Student: The target is an antibiotic biosynthesis monooxygenase from Novosphingobium sp.: MITYIAHMRVRRENSDAYKALIDEMAANVQAHEPGVVFYESFISDSDPEAWVVIEVYRDEAAFKAHWETDYIRPSVERTKPLIEEGSLEIRRYVSP

The starting binder is an antibody Fv, numbered sequentially along each chain: VH: QVQLQESGPGLVAPSQSLSITCTVSGFSNIFFDDNWVRQPPGKGLEWLGMISFLDNLYYNSALKSRLSISKDNSKSQVFLKMNSLHTDDTARYYCARLDIFFEQYWGQGTTVTVSS VL: DIVLTQSPASLSASVGETVTITCRASGNIDKYLAWYQQKQGKSPQLLVYYASYRADGVPSRFSGSGSGTQYSLKINSLQPDDFGSYYCQHEDDPYTFGGGTKLEIK

Structure prediction before any mutation:
Amino acid sequence: MITYIAHMRVRRENSDAYKALIDEMAANVQAHEPGVVFYESFISDSDPEAWVVIEVYRDEAAFKAHWETDYIRPSVERTKPLIEEGSLEIRRYVSP
Amino acid sequence: QVQLQESGPGLVAPSQSLSITCTVSGFSNIFFDDNWVRQPPGKGLEWLGMISFLDNLYYNSALKSRLSISKDNSKSQVFLKMNSLHTDDTARYYCARLDIFFEQYWGQGTTVTVSS
Amino acid sequence: DIVLTQSPASLSASVGETVTITCRASGNIDKYLAWYQQKQGKSPQLLVYYASYRADGVPSRFSGSGSGTQYSLKINSLQPDDFGSYYCQHEDDPYTFGGGTKLEIK
Repeated sequence: MITYIAHMRVRRENSDAYKALIDEMAANVQAHEPGVVFYESFISDSDPEAWVVIEVYRDEAAFKAHWETDYIRPSVERTKPLIEEGSLEIRRYVSP
Repeated sequence: QVQLQESGPGLVAPSQSLSITCTVSGFSNIFFDDNWVRQPPGKGLEWLGMISFLDNLYYNSALKSRLSISKDNSKSQVFLKMNSLHTDDTARYYCARLDIFFEQYWGQGTTVTVSS
Repeated sequence: DIVLTQSPASLSASVGETVTITCRASGNIDKYLAWYQQKQGKSPQLLVYYASYRADGVPSRFSGSGSGTQYSLKINSLQPDDFGSYYCQHEDDPYTFGGGTKLEIK
């Protein structure tokens, strides 16, 4: 399995819009991507502007398939202005 | 603080091969596409090819038979190879890393002259 | 393959003027078009992506527009630092650049 953990900051005024975009992506993933094991967002309970998105893929093929969907590119473009500039940090993990 | 630095041969004879190394430093997001772009003296930009963050390879169709792009993640390096050089391949060669979230980083470029 | 035709190839203008540079695609590119600025002796810099979104740190006097096959970059109230070359690029395979527009001080 392959896990991506994305950290970003989302200003309070953008929180509702960002959550709506993530919920839309999660719905698309659930409907169309059986290779995705987990796809959810969370906020820090001590800092409501600190967000994390956790993505778990069965394998590399599932990860590639996610990024080749026709809904990913529009989602990325709508998401970019909602995230604080320079705050996005993504790390990759694999099963031991 | 991502920085890119091209390193190439400077002068190469016709019919030989060109190899350029792009060395990347600084921490960045893992969702970057690494591009090669060239610019002949006094002329416009020409996209050569790309290795995506999915490891897919894309090449300029007119040059595809002569181009090879690869990378070594352990050294943070991206490589361009071009075979069968002609004098028209004289240019400044750039590497560029473009984030799928629309941040970009360019090297200073390196000049390659193809001459006997 | 998509071909991008920029016009004009060169343009002379004075500080404070407003200029427009155009990029025509040989087929529909669905707003997947970037604009770059290149100052003499420097590397290119992204100005605009997805036809109309300004890159981070780009002044609001730069604006992109267009859809389908027709795209424009408008520069309001030219500053001395705006002179150089401008390129459009298709933001999809084969990532073709336009021929460029050289913007010179009058």

Where do they meet?

Tutor: On a face built from helices, strands and loops. Heavy-chain CDR-H1 and CDR-H2 cover a hydrophobic patch formed by the target's Tyr4, Phe63, Trp67 and Ile90. CDR-H3 reaches toward Val76 and Leu88, while the light chain faces the charged helical residues Arg73, Glu77 and Lys80. Every structure and binding outcome here is computed, not measured.

Student: The first round is heavy-chain N56E. Asn56, in CDR-H2, only grazes the target's Lys64 and Glu68. Which direction does predicted binding move?

Tutor: Nowhere; it stays about flat. Glu56 sits near the like-charged Glu68, while light-chain Tyr49 and Tyr53 gain contacts with the target's Lys80 and Pro81. These effects may cancel. The parent sequence stays.

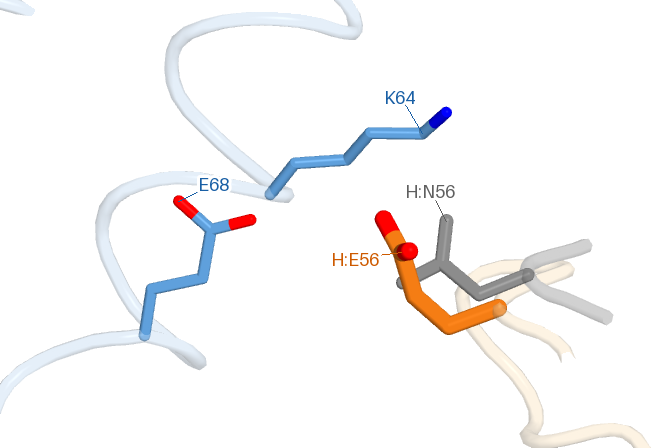
Heavy-chain N56E beside target Lys64 and Glu68, with the old side chain gray, the new one orange and target residues blue. Each close-up shows one of several predicted models, with close polar atoms joined by dashes; the description keeps to bonds found in a majority of the models.

Student: Heavy-chain Ser28, in CDR-H1, has no steady target contact. Is predicted binding preserved with S28T?

Tutor: Preserved and improved, so S28T joins the parent sequence. Thr28 makes no steady contact either, but CDR-H3 rearranges: Ile100 gains a backbone hydrogen bond to the target's Lys80, and Phe101 reaches Trp67 and Ile90. The salt bridges to Lys80 and heavy-chain Phe102's contact with Glu77 disappear. The benefit seems indirect.

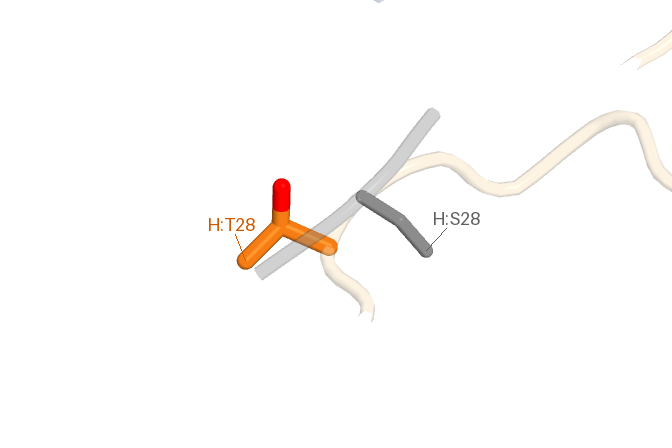
Heavy-chain S28T, with no target residue close enough to draw.

Student: Light-chain Asp92, in CDR-L3, now forms a salt bridge with the target's Arg73. What's the predicted effect of D92Q?

Tutor: Negative, strongly. No reliable complex emerges. Glutamine is neutral, so losing the charge pairing is a plausible cause.

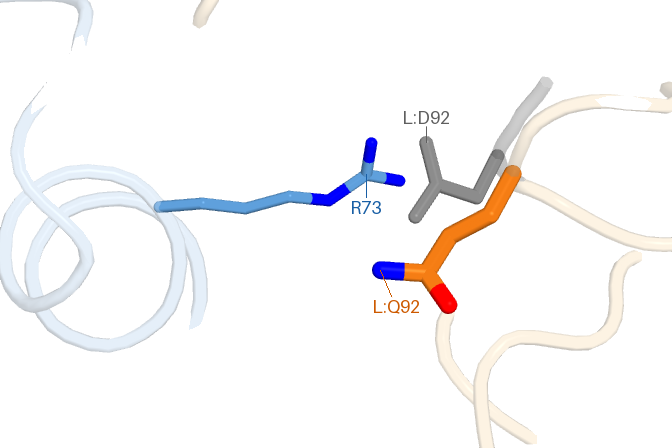
Light-chain D92Q beside target Arg73.

Student: Heavy-chain Gln104, in CDR-H3, lacks steady target contacts. Which way does Q104E move predicted binding?

Tutor: Downward. Glu104 also stays clear, but heavy-chain Ile100 and Phe101 lose the contacts that came with S28T. Perhaps the added charge shifts the loop.

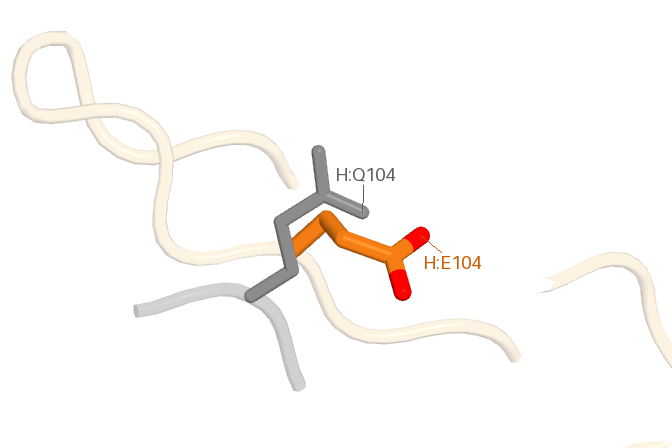
Heavy-chain Q104E, with no target residue near enough to show.

Student: Light-chain Tyr32, in CDR-L1, rests against the target's Arg73. Does Y32R preserve predicted binding?

Tutor: No, it's greatly reduced. Arg32 still touches Arg73, but that puts two positive charges together. Repulsion probably contributes, and several heavy-chain contacts shift too.

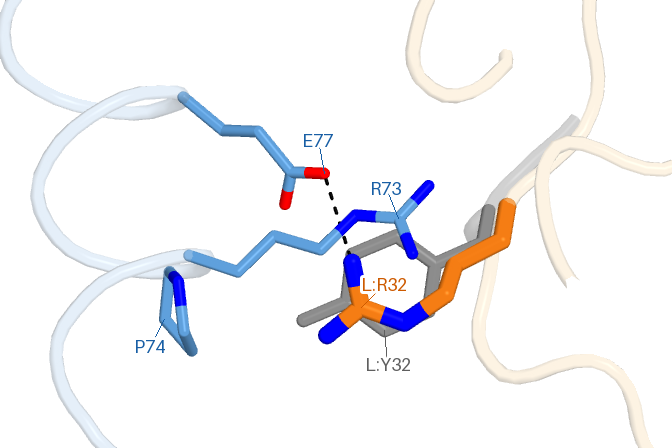
Light-chain Y32R with target Arg73, Pro74 and Glu77.

Student: Light-chain Glu91, in CDR-L3, has a backbone hydrogen bond with the target's Arg73 and lies near the like-charged Glu77. What's the predicted effect of E91L?

Tutor: Sharply negative, with no dependable binding arrangement. Any relief from Glu77 is apparently outweighed by trading an acid for a hydrophobic group near Arg73.

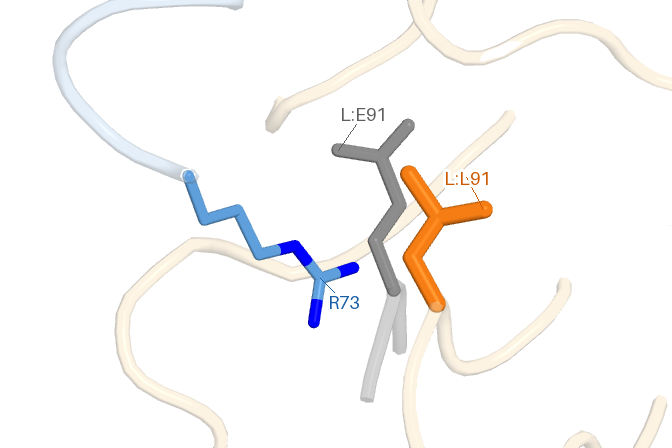
Light-chain E91L beside target Arg73.

Student: Heavy-chain Phe101 lies against the target's Trp67, Val76, Leu88 and Ile90. Where does predicted binding go with F101S?

Tutor: Far downward. Ser101 merely brushes Lys80 and Leu88, and heavy-chain Ile100 loses its hydrogen bond. Serine is probably too small and polar for this hydrophobic surface.

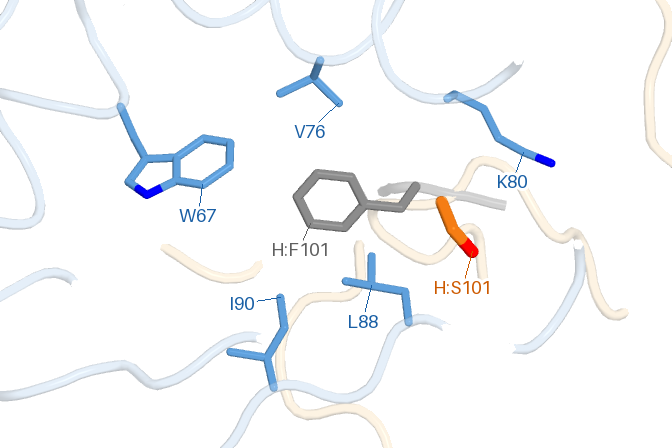
Heavy-chain F101S with target Trp67, Val76, Lys80, Leu88 and Ile90.

Student: Heavy-chain Leu54, in CDR-H2, contacts the target's Phe63, Lys64 and Trp67. Is predicted binding preserved with L54I?

Tutor: Yes, essentially preserved. Ile54 touches the same residues, and heavy-chain Asn56 gains a hydrogen bond to Glu68. Either branched hydrophobic side chain seems to fit. The parent sequence keeps leucine.

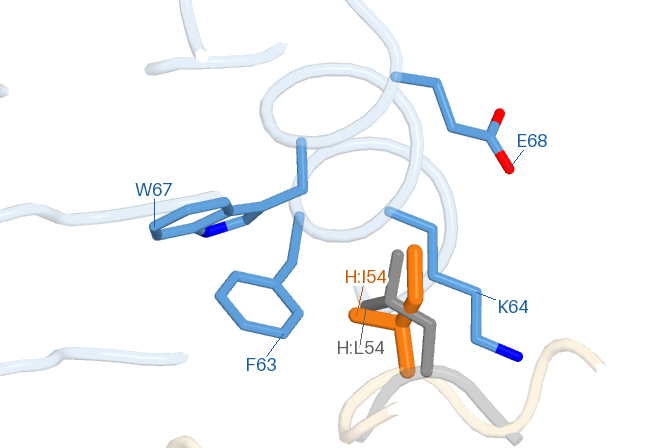
Heavy-chain L54I with target Phe63, Lys64, Trp67 and Glu68.

Student: Back to light-chain Tyr32, against the target's Arg73. What's the predicted effect of Y32N?

Tutor: Very negative. Asn32 loses Arg73 and only skims Glu77, while CDR-H3 shifts. Asparagine is neutral, so avoiding repulsion isn't enough; the ring's broad contact with arginine probably matters.

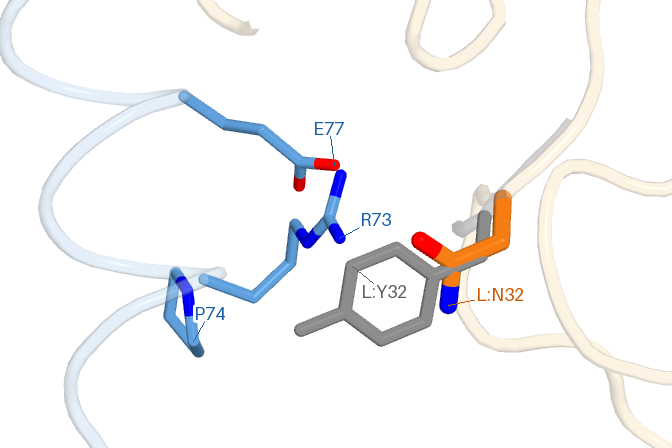
Light-chain Y32N with target Arg73, Pro74 and Glu77.

Student: Heavy-chain Phe102 sits against the target's Ile83 and Leu88. Which direction does predicted binding move with F102Y?

Tutor: Steeply downward. Tyr102 instead contacts and hydrogen-bonds to Glu77, while heavy-chain Phe101 leaves Trp67 and Ile90. The hydroxyl may draw the ring away from its hydrophobic partners, costing more than the bond repays.

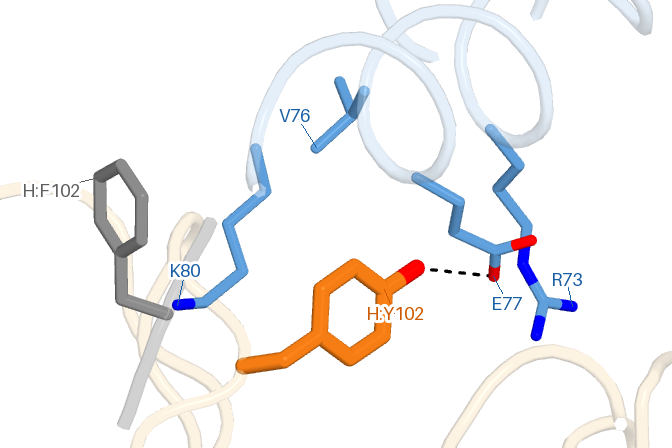
Heavy-chain F102Y, with the old binder laid onto the new pose, beside target Arg73, Val76, Glu77 and Lys80.

Student: And light-chain Y32D, again replacing the ring against the target's Arg73? Is predicted binding preserved?

Tutor: No, it's reduced, though less than with arginine or asparagine. Asp32 forms a salt bridge with Arg73, and CDR-H3 rearranges again. Opposite charge seems to compensate only partly for the ring, so tyrosine stays.

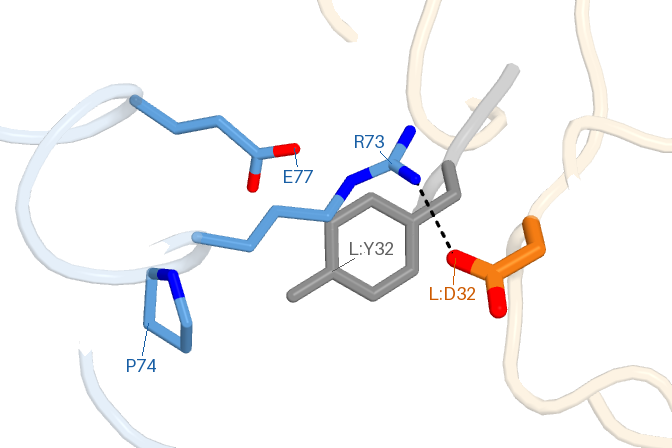
Light-chain Y32D with target Arg73, Pro74 and Glu77.

Student: Heavy-chain Glu103, in CDR-H3, has only a glancing contact with the target's Gly86. What's the predicted effect of E103I?

Tutor: Negative. Ile103 just grazes Glu85, and the contacts explain little. Possibly an acid suits the surroundings of Lys80, its partner in the starting design.

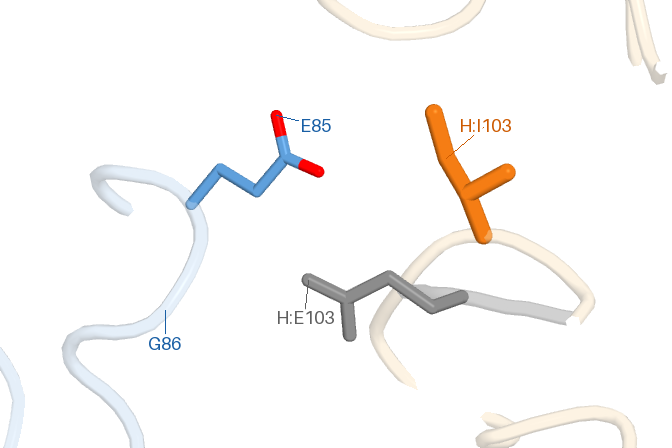
Heavy-chain E103I beside target Glu85 and Gly86.

Student: Heavy-chain Phe31, in CDR-H1, nestles among the target's Tyr4, Phe63, Trp67 and Ile90. Which way does F31S move predicted binding?

Tutor: Far downward; the complex no longer takes a trustworthy shape. Serine likely leaves that hydrophobic patch uncovered.

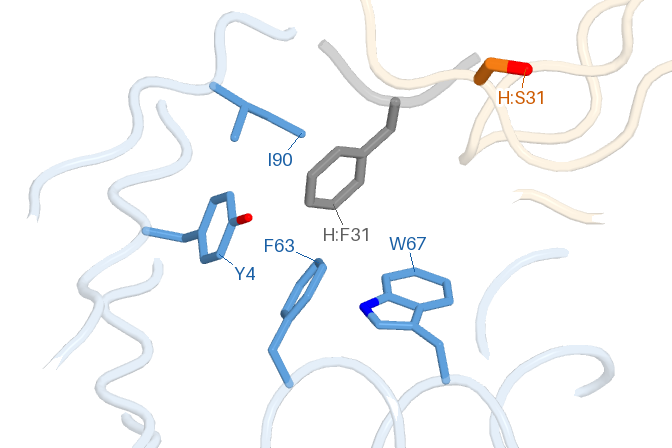
Heavy-chain F31S with target Tyr4, Phe63, Trp67 and Ile90.

Student: What about heavy-chain F31L, replacing the same ring in that patch? Is predicted binding preserved?

Tutor: Preserved and improved, and F31L enters the parent sequence. Of those partners, Leu31 keeps only Ile90, so the contacts don't explain the gain. Taken with serine, it suggests this position needs hydrophobic bulk but not a ring.

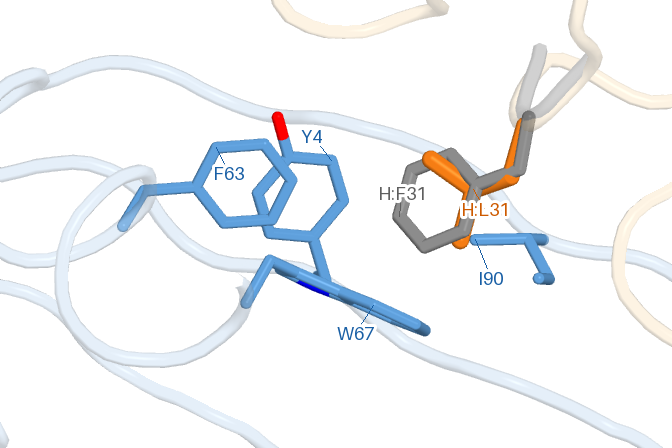
Heavy-chain F31L with target Tyr4, Phe63, Trp67 and Ile90.

Student: In this parent sequence, heavy-chain Phe102 touches the target's Ile83, Glu84, Glu85 and Leu88. What's the predicted effect of F102Y now?

Tutor: Negative, though less severely than before. Tyr102 again hydrogen-bonds to Glu77, and light-chain Asp56 regains its salt bridge with Lys80. These polar gains apparently don't replace the lost packing.

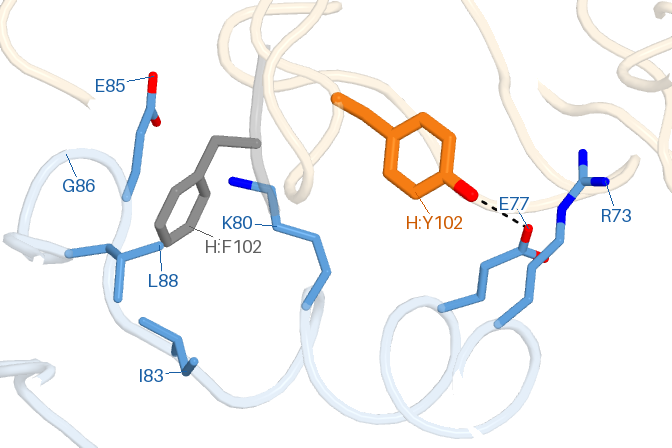
Heavy-chain F102Y with nearby target residues, including Glu77, Lys80, Ile83 and Leu88.

Student: Light-chain Tyr50, in CDR-L2, leans on the target's Glu77. Which direction does predicted binding move with Y50S?

Tutor: Upward, so Y50S is carried forward. Ser50 keeps that contact and hydrogen-bonds to both Arg73 and Glu77. On the heavy chain, Leu31 reaches Phe63, Phe102 reaches Arg73 and Glu103 pairs with Lys80, although light-chain Asp92 loses its salt bridge. A small hydroxyl-bearing residue may let the helix settle more snugly.

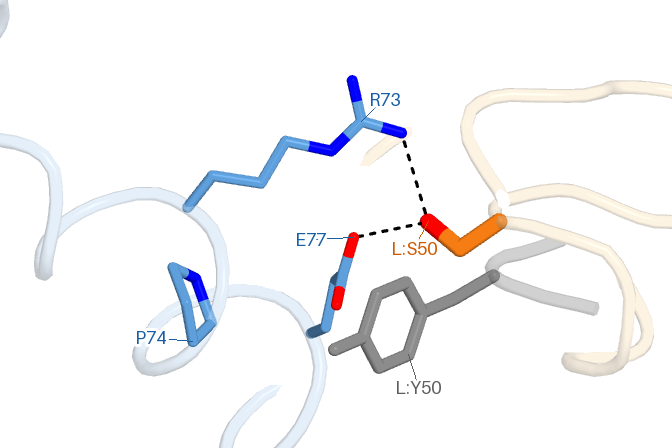
Light-chain Y50S with target Arg73, Pro74 and Glu77.

Student: Light-chain Glu91 now lies against the target's Arg73 and forms a salt bridge with it. Does E91A preserve predicted binding?

Tutor: No, it's reduced. Ala91 makes no steady target contact. Together with the leucine result, this suggests the negative charge is what counts.

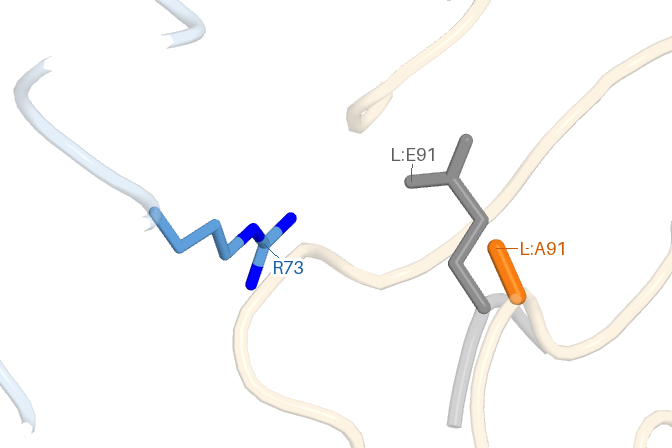
Light-chain E91A beside target Arg73.

Student: Heavy-chain Phe101 now contacts the target's Val76, Lys80, Ile83 and Leu88. What's the predicted effect of F101T?

Tutor: Neutral, so phenylalanine stays. Thr101 gives up that packing but makes a backbone hydrogen bond to Lys80. Its extra methyl might explain why it fares better than serine, but the parent sequence has also changed, so the cause is uncertain.

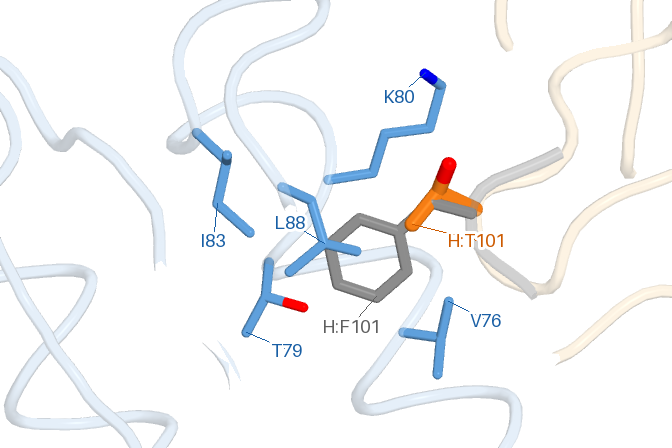
Heavy-chain F101T with target Val76, Thr79, Lys80, Ile83 and Leu88.

Student: Which design comes out best overall?

Tutor: The one with heavy-chain S28T+F31L and light-chain Y50S. Its modelled interface is confident, and it is predicted to bind far better than the start: VH: QVQLQESGPGLVAPSQSLSITCTVSGFTNILFDDNWVRQPPGKGLEWLGMISFLDNLYYNSALKSRLSISKDNSKSQVFLKMNSLHTDDTARYYCARLDIFFEQYWGQGTTVTVSS VL: DIVLTQSPASLSASVGETVTITCRASGNIDKYLAWYQQKQGKSPQLLVYSASYRADGVPSRFSGSGSGTQYSLKINSLQPDDFGSYYCQHEDDPYTFGGGTKLEIK

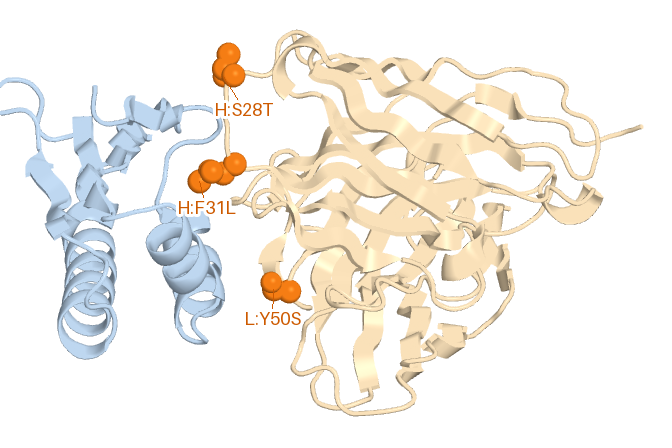
The final complex, with the target pale blue, the binder pale orange and side chains that differ from the start as orange spheres.

Student: So what does this target want from a binder?

Tutor: The predictions favor hydrophobic cover over the target's Tyr4, Phe63, Trp67 and Ile90, supplied by heavy-chain Ile30, Leu31, Phe53, Leu54 and Ile100. Leucine beats phenylalanine at 31, and isoleucine also serves at 54. Around the target's Val76, they favor heavy-chain Phe102 and either phenylalanine or, in the final setting, threonine at 101. Heavy-chain Thr28 seems to help indirectly.

Along the charged helix, the target's Arg73 is best met by light-chain Tyr32's ring, Glu91's charge and Ser50's small hydroxyl side chain, which also reaches Glu77. Light-chain Asp92 is worth keeping, although its salt bridge depends on the pose. Heavy-chain Glu103 and light-chain Asp56 pair with the target's Lys80.

The predictions disfavor positive charge or lost acids near Arg73 and, on the heavy chain, serine at 31 or 101, tyrosine at 102, isoleucine at 103 and glutamate at 104. A new hydrogen bond or salt bridge is not expected to help automatically when it costs existing packing.